The binder covered a surface of a YdhG-like domain-containing protein, from an unclassified member of Candidatus Saccharibacteria, where tyrosine-bearing strands meet a rim of loops. Every structure and binding outcome described here came from computation, and none from experiment.

Target sequence: MHPLRPKVENIDEYLKLFPSDTQEKLEQIRTLIKESAPDTTETISYAIPCYKLGKKPVIYFAGYEKHVGIYPLPHNIDEAFEKELSSYVAGKGTLKFMLDQPLPIALIKKVILHKYAEAARNT

Starting minibinder: GKERERRIRAVARELAGENVGIKLSMLTIFIPVNLKEDVTDRQFREVRRIAREVLAEARREWRARQ

In the starting model, the binder's first helix ran past the target's Leu4 and Arg5 toward Tyr46. Its second helix lay across the target's Ile48, Tyr60, Tyr71 and Pro72, and its third reached Lys92. Each step made one replacement in the parent sequence, meaning the best design up to that point.

In the first step, the G21K variant was predicted to underperform the parent sequence in binding. The binder's Gly21 lay in a loop and had no steady target contact, yet with lysine the complex could not be modelled confidently. The loop may have needed the small size or backbone freedom of glycine.

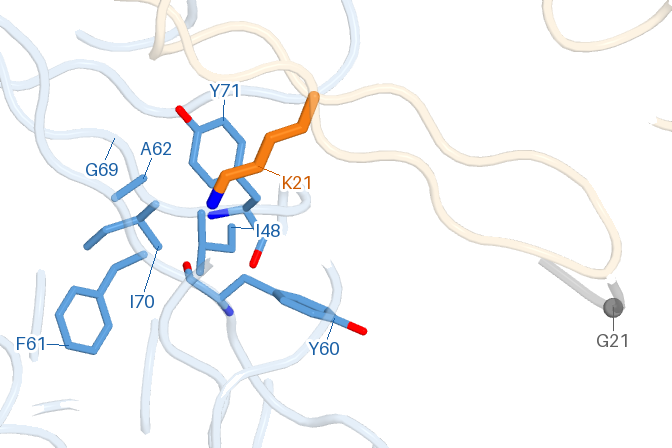
G21K laid onto the parent's pose near target Ile48, Tyr60 and Tyr71, with the old side chain gray, the new one orange and target residues blue. In every panel, a dashed line is a polar contact in that particular model; a bond that most other predictions lack is treated as absent in the text.

D38E was a probable wash in predicted binding. The binder's loop residue Asp38 formed a salt bridge with the target's Lys96. The longer glutamate preserved that pairing and also rested against the target's His67, without evident benefit, and the parent was kept.

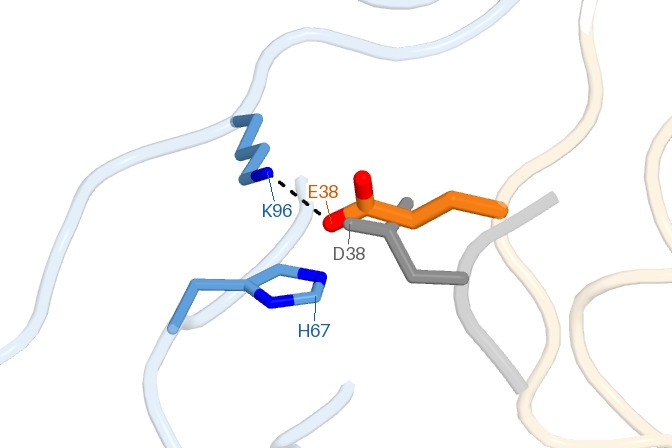
D38E with target His67 and Lys96.

The binder bearing A16V was expected to hold the target about as well as the parent. Neither alanine nor valine at this first-helix position touched the target steadily, so the added bulk apparently had nothing to engage.

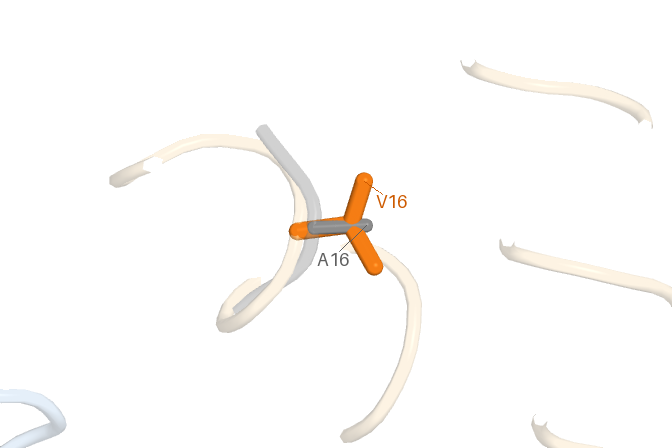
A16V, with no target residue near enough to draw.

Predicted binding after L35S was far weaker. The binder's Leu35, in the second helix, had no lasting contact with the target, but serine left the binding arrangement uncertain. The leucine may have supported the binder's own fold, a job poorly suited to a small polar side chain.

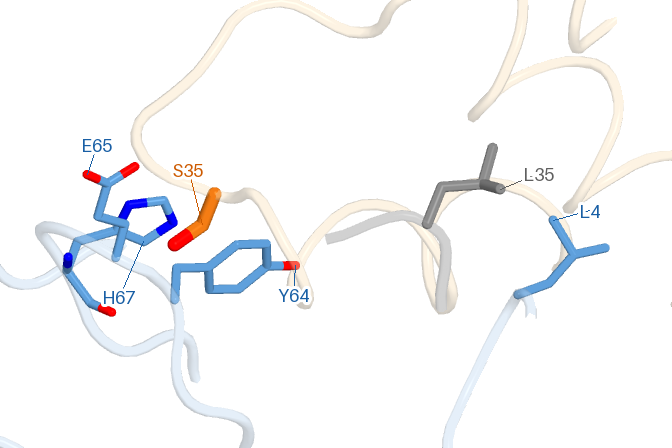
L35S laid onto the parent's pose, with target Leu4, Tyr64, Glu65 and His67.

E14L gave what was likely a poorer binder in the model. Glu14, in the binder's first helix, had leaned on the target's Arg5 and formed a salt bridge with it. Leucine offered no polar group to this positively charged loop, which may explain why no reliable pose emerged.

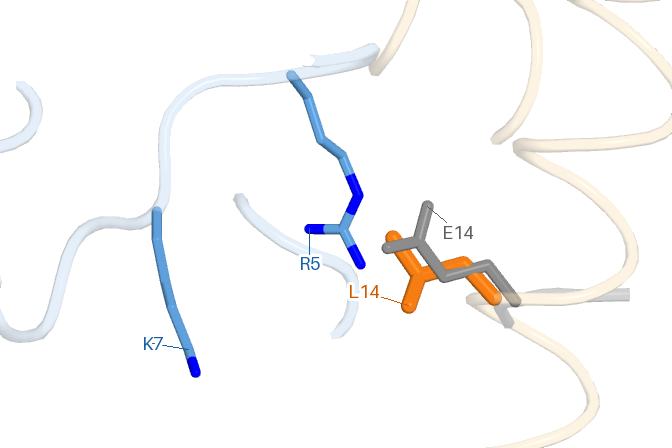
E14L with target Arg5 and Lys7.

E18F made computed binding weaker. The binder's Glu18, at the end of the first helix, lay against the target's Tyr46. Although phenylalanine can stack with tyrosine, the variant could not be placed with confidence, suggesting that the site preferred the flexible, acidic side chain.

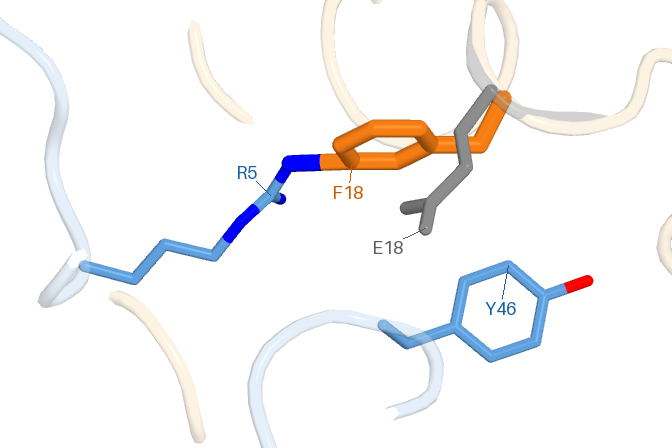
E18F with target Arg5 and Tyr46.

The F30Q variant fell far short of the parent in predicted binding. From the second helix, the binder's Phe30 nestled among the target's Tyr46, Ile48, Tyr60 and Tyr71. Glutamine gave no dependable pose, probably because a polar amide was a poor substitute for a ring in such aromatic, hydrophobic surroundings.

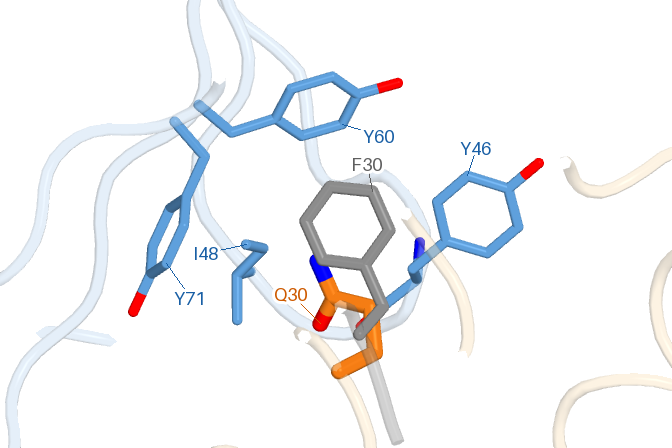
F30Q with target Tyr46, Ile48, Tyr60 and Tyr71.

For D38Y, the prediction was a probable impairment. Tyrosine removed the charge that the binder's Asp38 had presented to the target's Lys96, and the modelled placement became unreliable. Since glutamate had been tolerated, either the lost charge or the bulky ring could have been responsible.

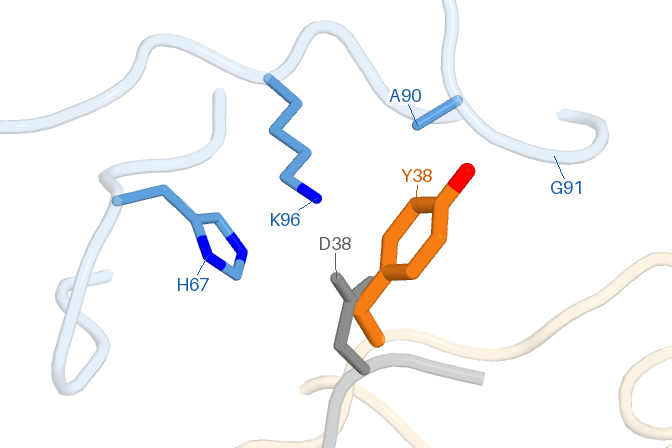
D38Y with target His67, Ala90, Gly91 and Lys96.

The binder bearing E14Y was predicted to adhere about as well as the parent. The new tyrosine gave up the salt bridge to the target's Arg5 and only grazed its Lys7 and Ala47, while the binder's Asn34 also lost hold of Arg5. The salt bridge therefore seemed dispensable, and the hydroxyl may have suited this polar rim better than leucine had.

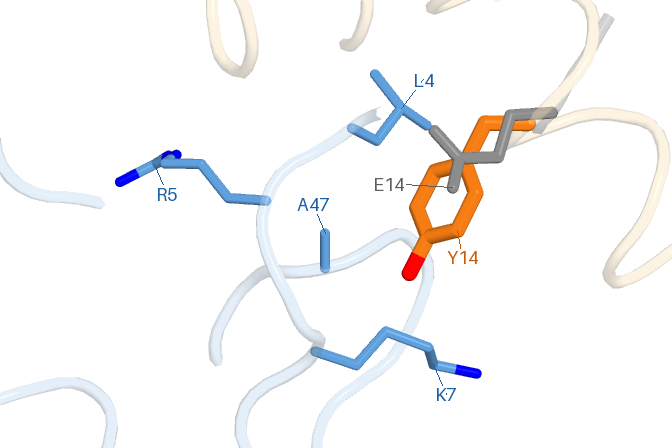
E14Y with target Leu4, Arg5, Lys7 and Ala47.

Modelled binding after V11F was essentially the same. Val11, in the binder's first helix, touched the target's Leu4, and phenylalanine extended that contact to Arg5. The binder's Arg7 and Glu14 meanwhile stopped packing against Leu4 and Arg5, respectively, perhaps cancelling any gain.

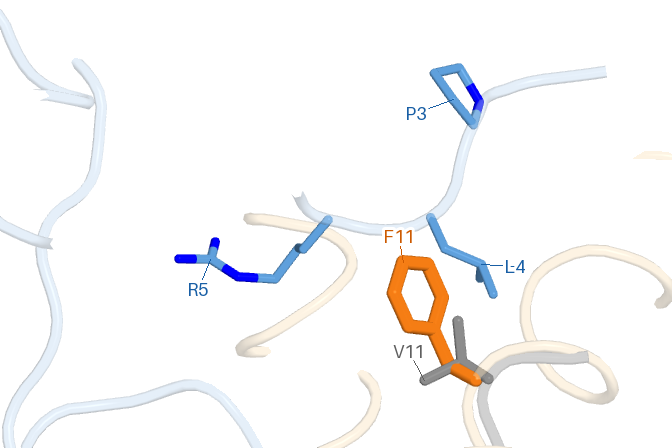
V11F with target Pro3, Leu4 and Arg5.

M26N yielded a likely far poorer binder, according to the prediction. Met26, in the binder's second helix, had rested on the target's Pro72, and with asparagine no trustworthy complex was found. A proline ring offers a nonpolar face, which the long, pliable methionine presumably covered better than a short amide could.

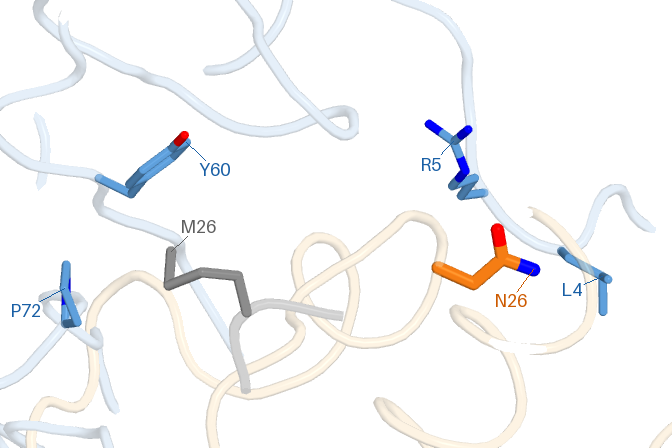
M26N laid onto the parent's pose, with target Leu4, Arg5, Tyr60 and Pro72.

E14R made no appreciable difference to predicted binding, despite reversing the charge. The arginine lay along the target's Leu4 and Lys7 and hydrogen-bonded to the backbone of Arg5, in place of the glutamate's salt bridge. The target's Arg5 parted from the binder's Asn34 and came close to the like charge of its Lys36. Across the variants, position 14 seemed to need a hydrogen-bonding side chain more than a particular charge.

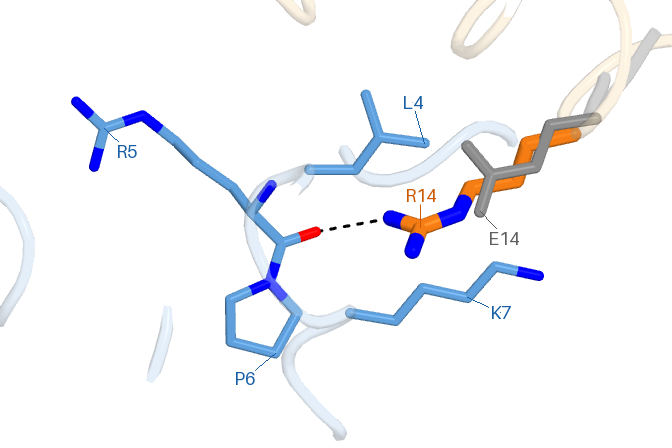
E14R with target Leu4, Arg5, Pro6 and Lys7.

The R7V variant's computed binding paralleled that of the parent. Early in the binder's first helix, Arg7 had touched the target's Leu4, whereas valine touched His2. One peripheral contact apparently served as well as the other, and the starting design remained the parent.

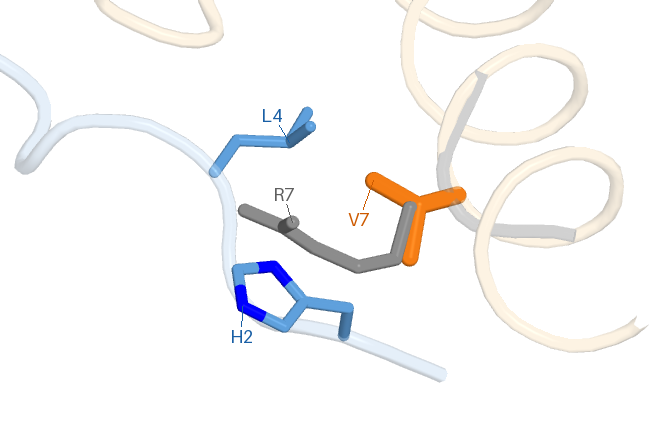
R7V with target His2 and Leu4.

E37L registered as a probable large improvement in predicted binding and became the new parent sequence. In the loop after the binder's second helix, glutamate and leucine alike only brushed the target's Tyr64, and the binder's Glu14 ceased to pack against the target's Arg5. These contacts did not explain the gain. Removing a charge or altering the loop's preferred shape might have contributed.

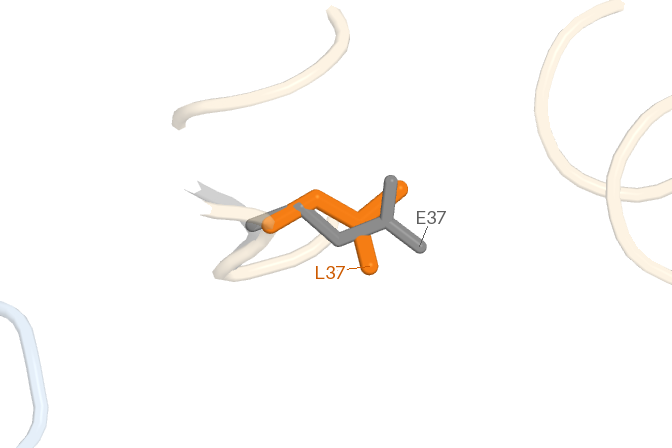
E37L, with no target residue near enough to draw.

The binder bearing V33I was expected to grip the target less well than this parent. Val33, in the binder's second helix, sat against the target's Ile48 and Tyr71. Isoleucine kept those contacts and added packing and a backbone hydrogen bond with Tyr64, but the binder's Phe30 lost touch with Tyr71. The extra carbon may have crowded the neighboring ring out of position, and valine was retained.

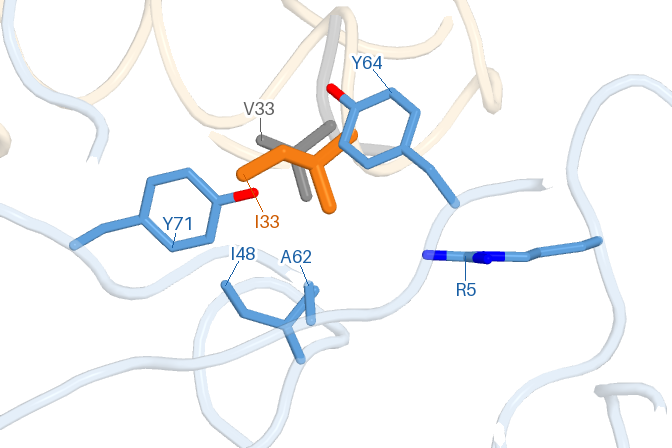
V33I with target Ile48, Tyr64 and Tyr71.

Predicted binding after P32L was stronger, and this replacement was carried forward alongside E37L. Position 32, in the binder's second helix, skimmed the target's Tyr64 both before and after, so the changes lay elsewhere. The binder's Glu18 gained packing and a hydrogen bond with the target's Ser45, and its Lys36 hydrogen-bonded to the backbone of the target's Gly63. In exchange, the binder's Met26, Val33 and Asp38 let go of the target's Tyr60, Ile48 and Lys96, respectively. Proline lacks the amide hydrogen that a regular helix uses, so leucine plausibly let the helix settle into a better fit.

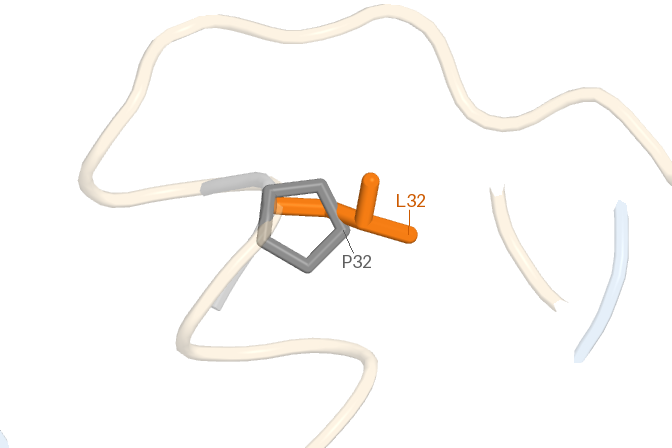
P32L, with no target residue near enough to draw.

With E18K, the modelled binder was likely poorer than the updated parent. The binder's Glu18 by now hydrogen-bonded to the target's Ser45 and the backbone of Tyr46, whereas lysine merely lay against Tyr46. The binder's Asn19 and Phe30 also lost packing with the target's Tyr46 and Tyr71, respectively. Neither lysine nor the earlier phenylalanine can accept a hydrogen bond as a carboxylate does, which may account for both results.

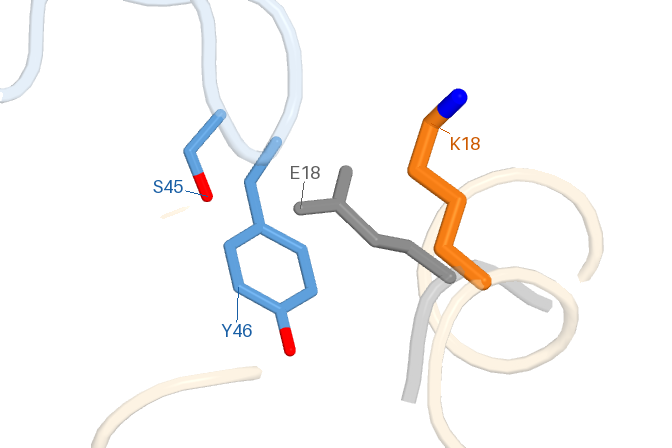
E18K with target Ser45 and Tyr46.

K36R left computed binding about unchanged and was not adopted. Like the binder's Lys36, arginine reached from the loop to lie against the target's Phe18 and Tyr64, but it lacked the hydrogen bond to the Gly63 backbone. Contact between a long cationic side chain and those rings may have mattered more than that bond.

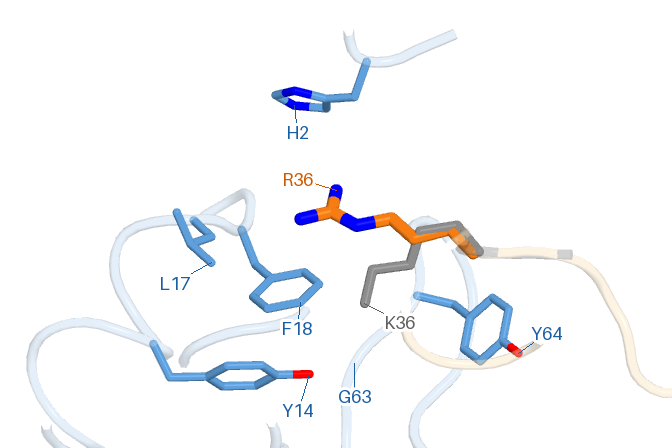
K36R with target Phe18, Gly63 and Tyr64.

The best design overall carried P32L+E37L. It was predicted to bind far better than the starting design, with a confidently modelled interface in which the binder's Leu37 made a backbone hydrogen bond to the target's Tyr64.

Final sequence: GKERERRIRAVARELAGENVGIKLSMLTIFILVNLKLDVTDRQFREVRRIAREVLAEARREWRARQ

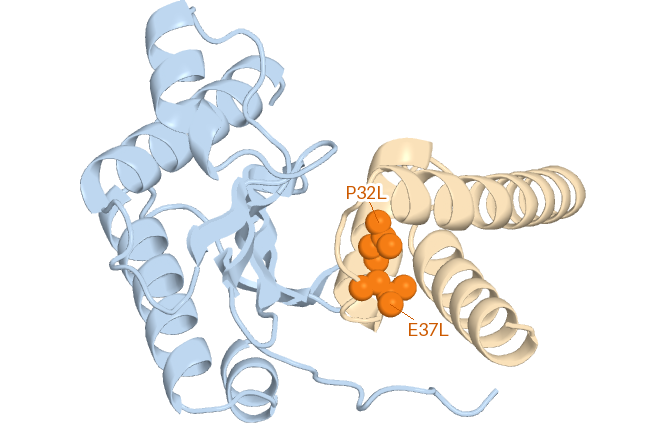
The whole final complex, with the target pale blue, the binder pale orange and the side chains that differ from the start as orange spheres.

For this target, the predictions favored a nonpolar face on the binder's second helix: an aromatic ring at 30 among the target's Tyr46, Ile48, Tyr60 and Tyr71, methionine at 26 over its Pro72, and a compact valine at 33 beside its Tyr64 and Tyr71. Around that face they favored glutamate at binder position 18 for the target's Ser45 and Tyr46, a hydrogen-bonding side chain at 14, and lysine or arginine at 36. Positions with little direct contact also mattered, with glycine preferred at 21 and leucine at 32, 35 and 37, while 7, 11 and 16 tolerated the changes tried. The choices to avoid, on the same computed evidence, were polar replacements at 26, 30 and 35, added bulk at 21 and 33, proline at 32, glutamate at 37, leucine at 14, phenylalanine or lysine at 18, and tyrosine at 38.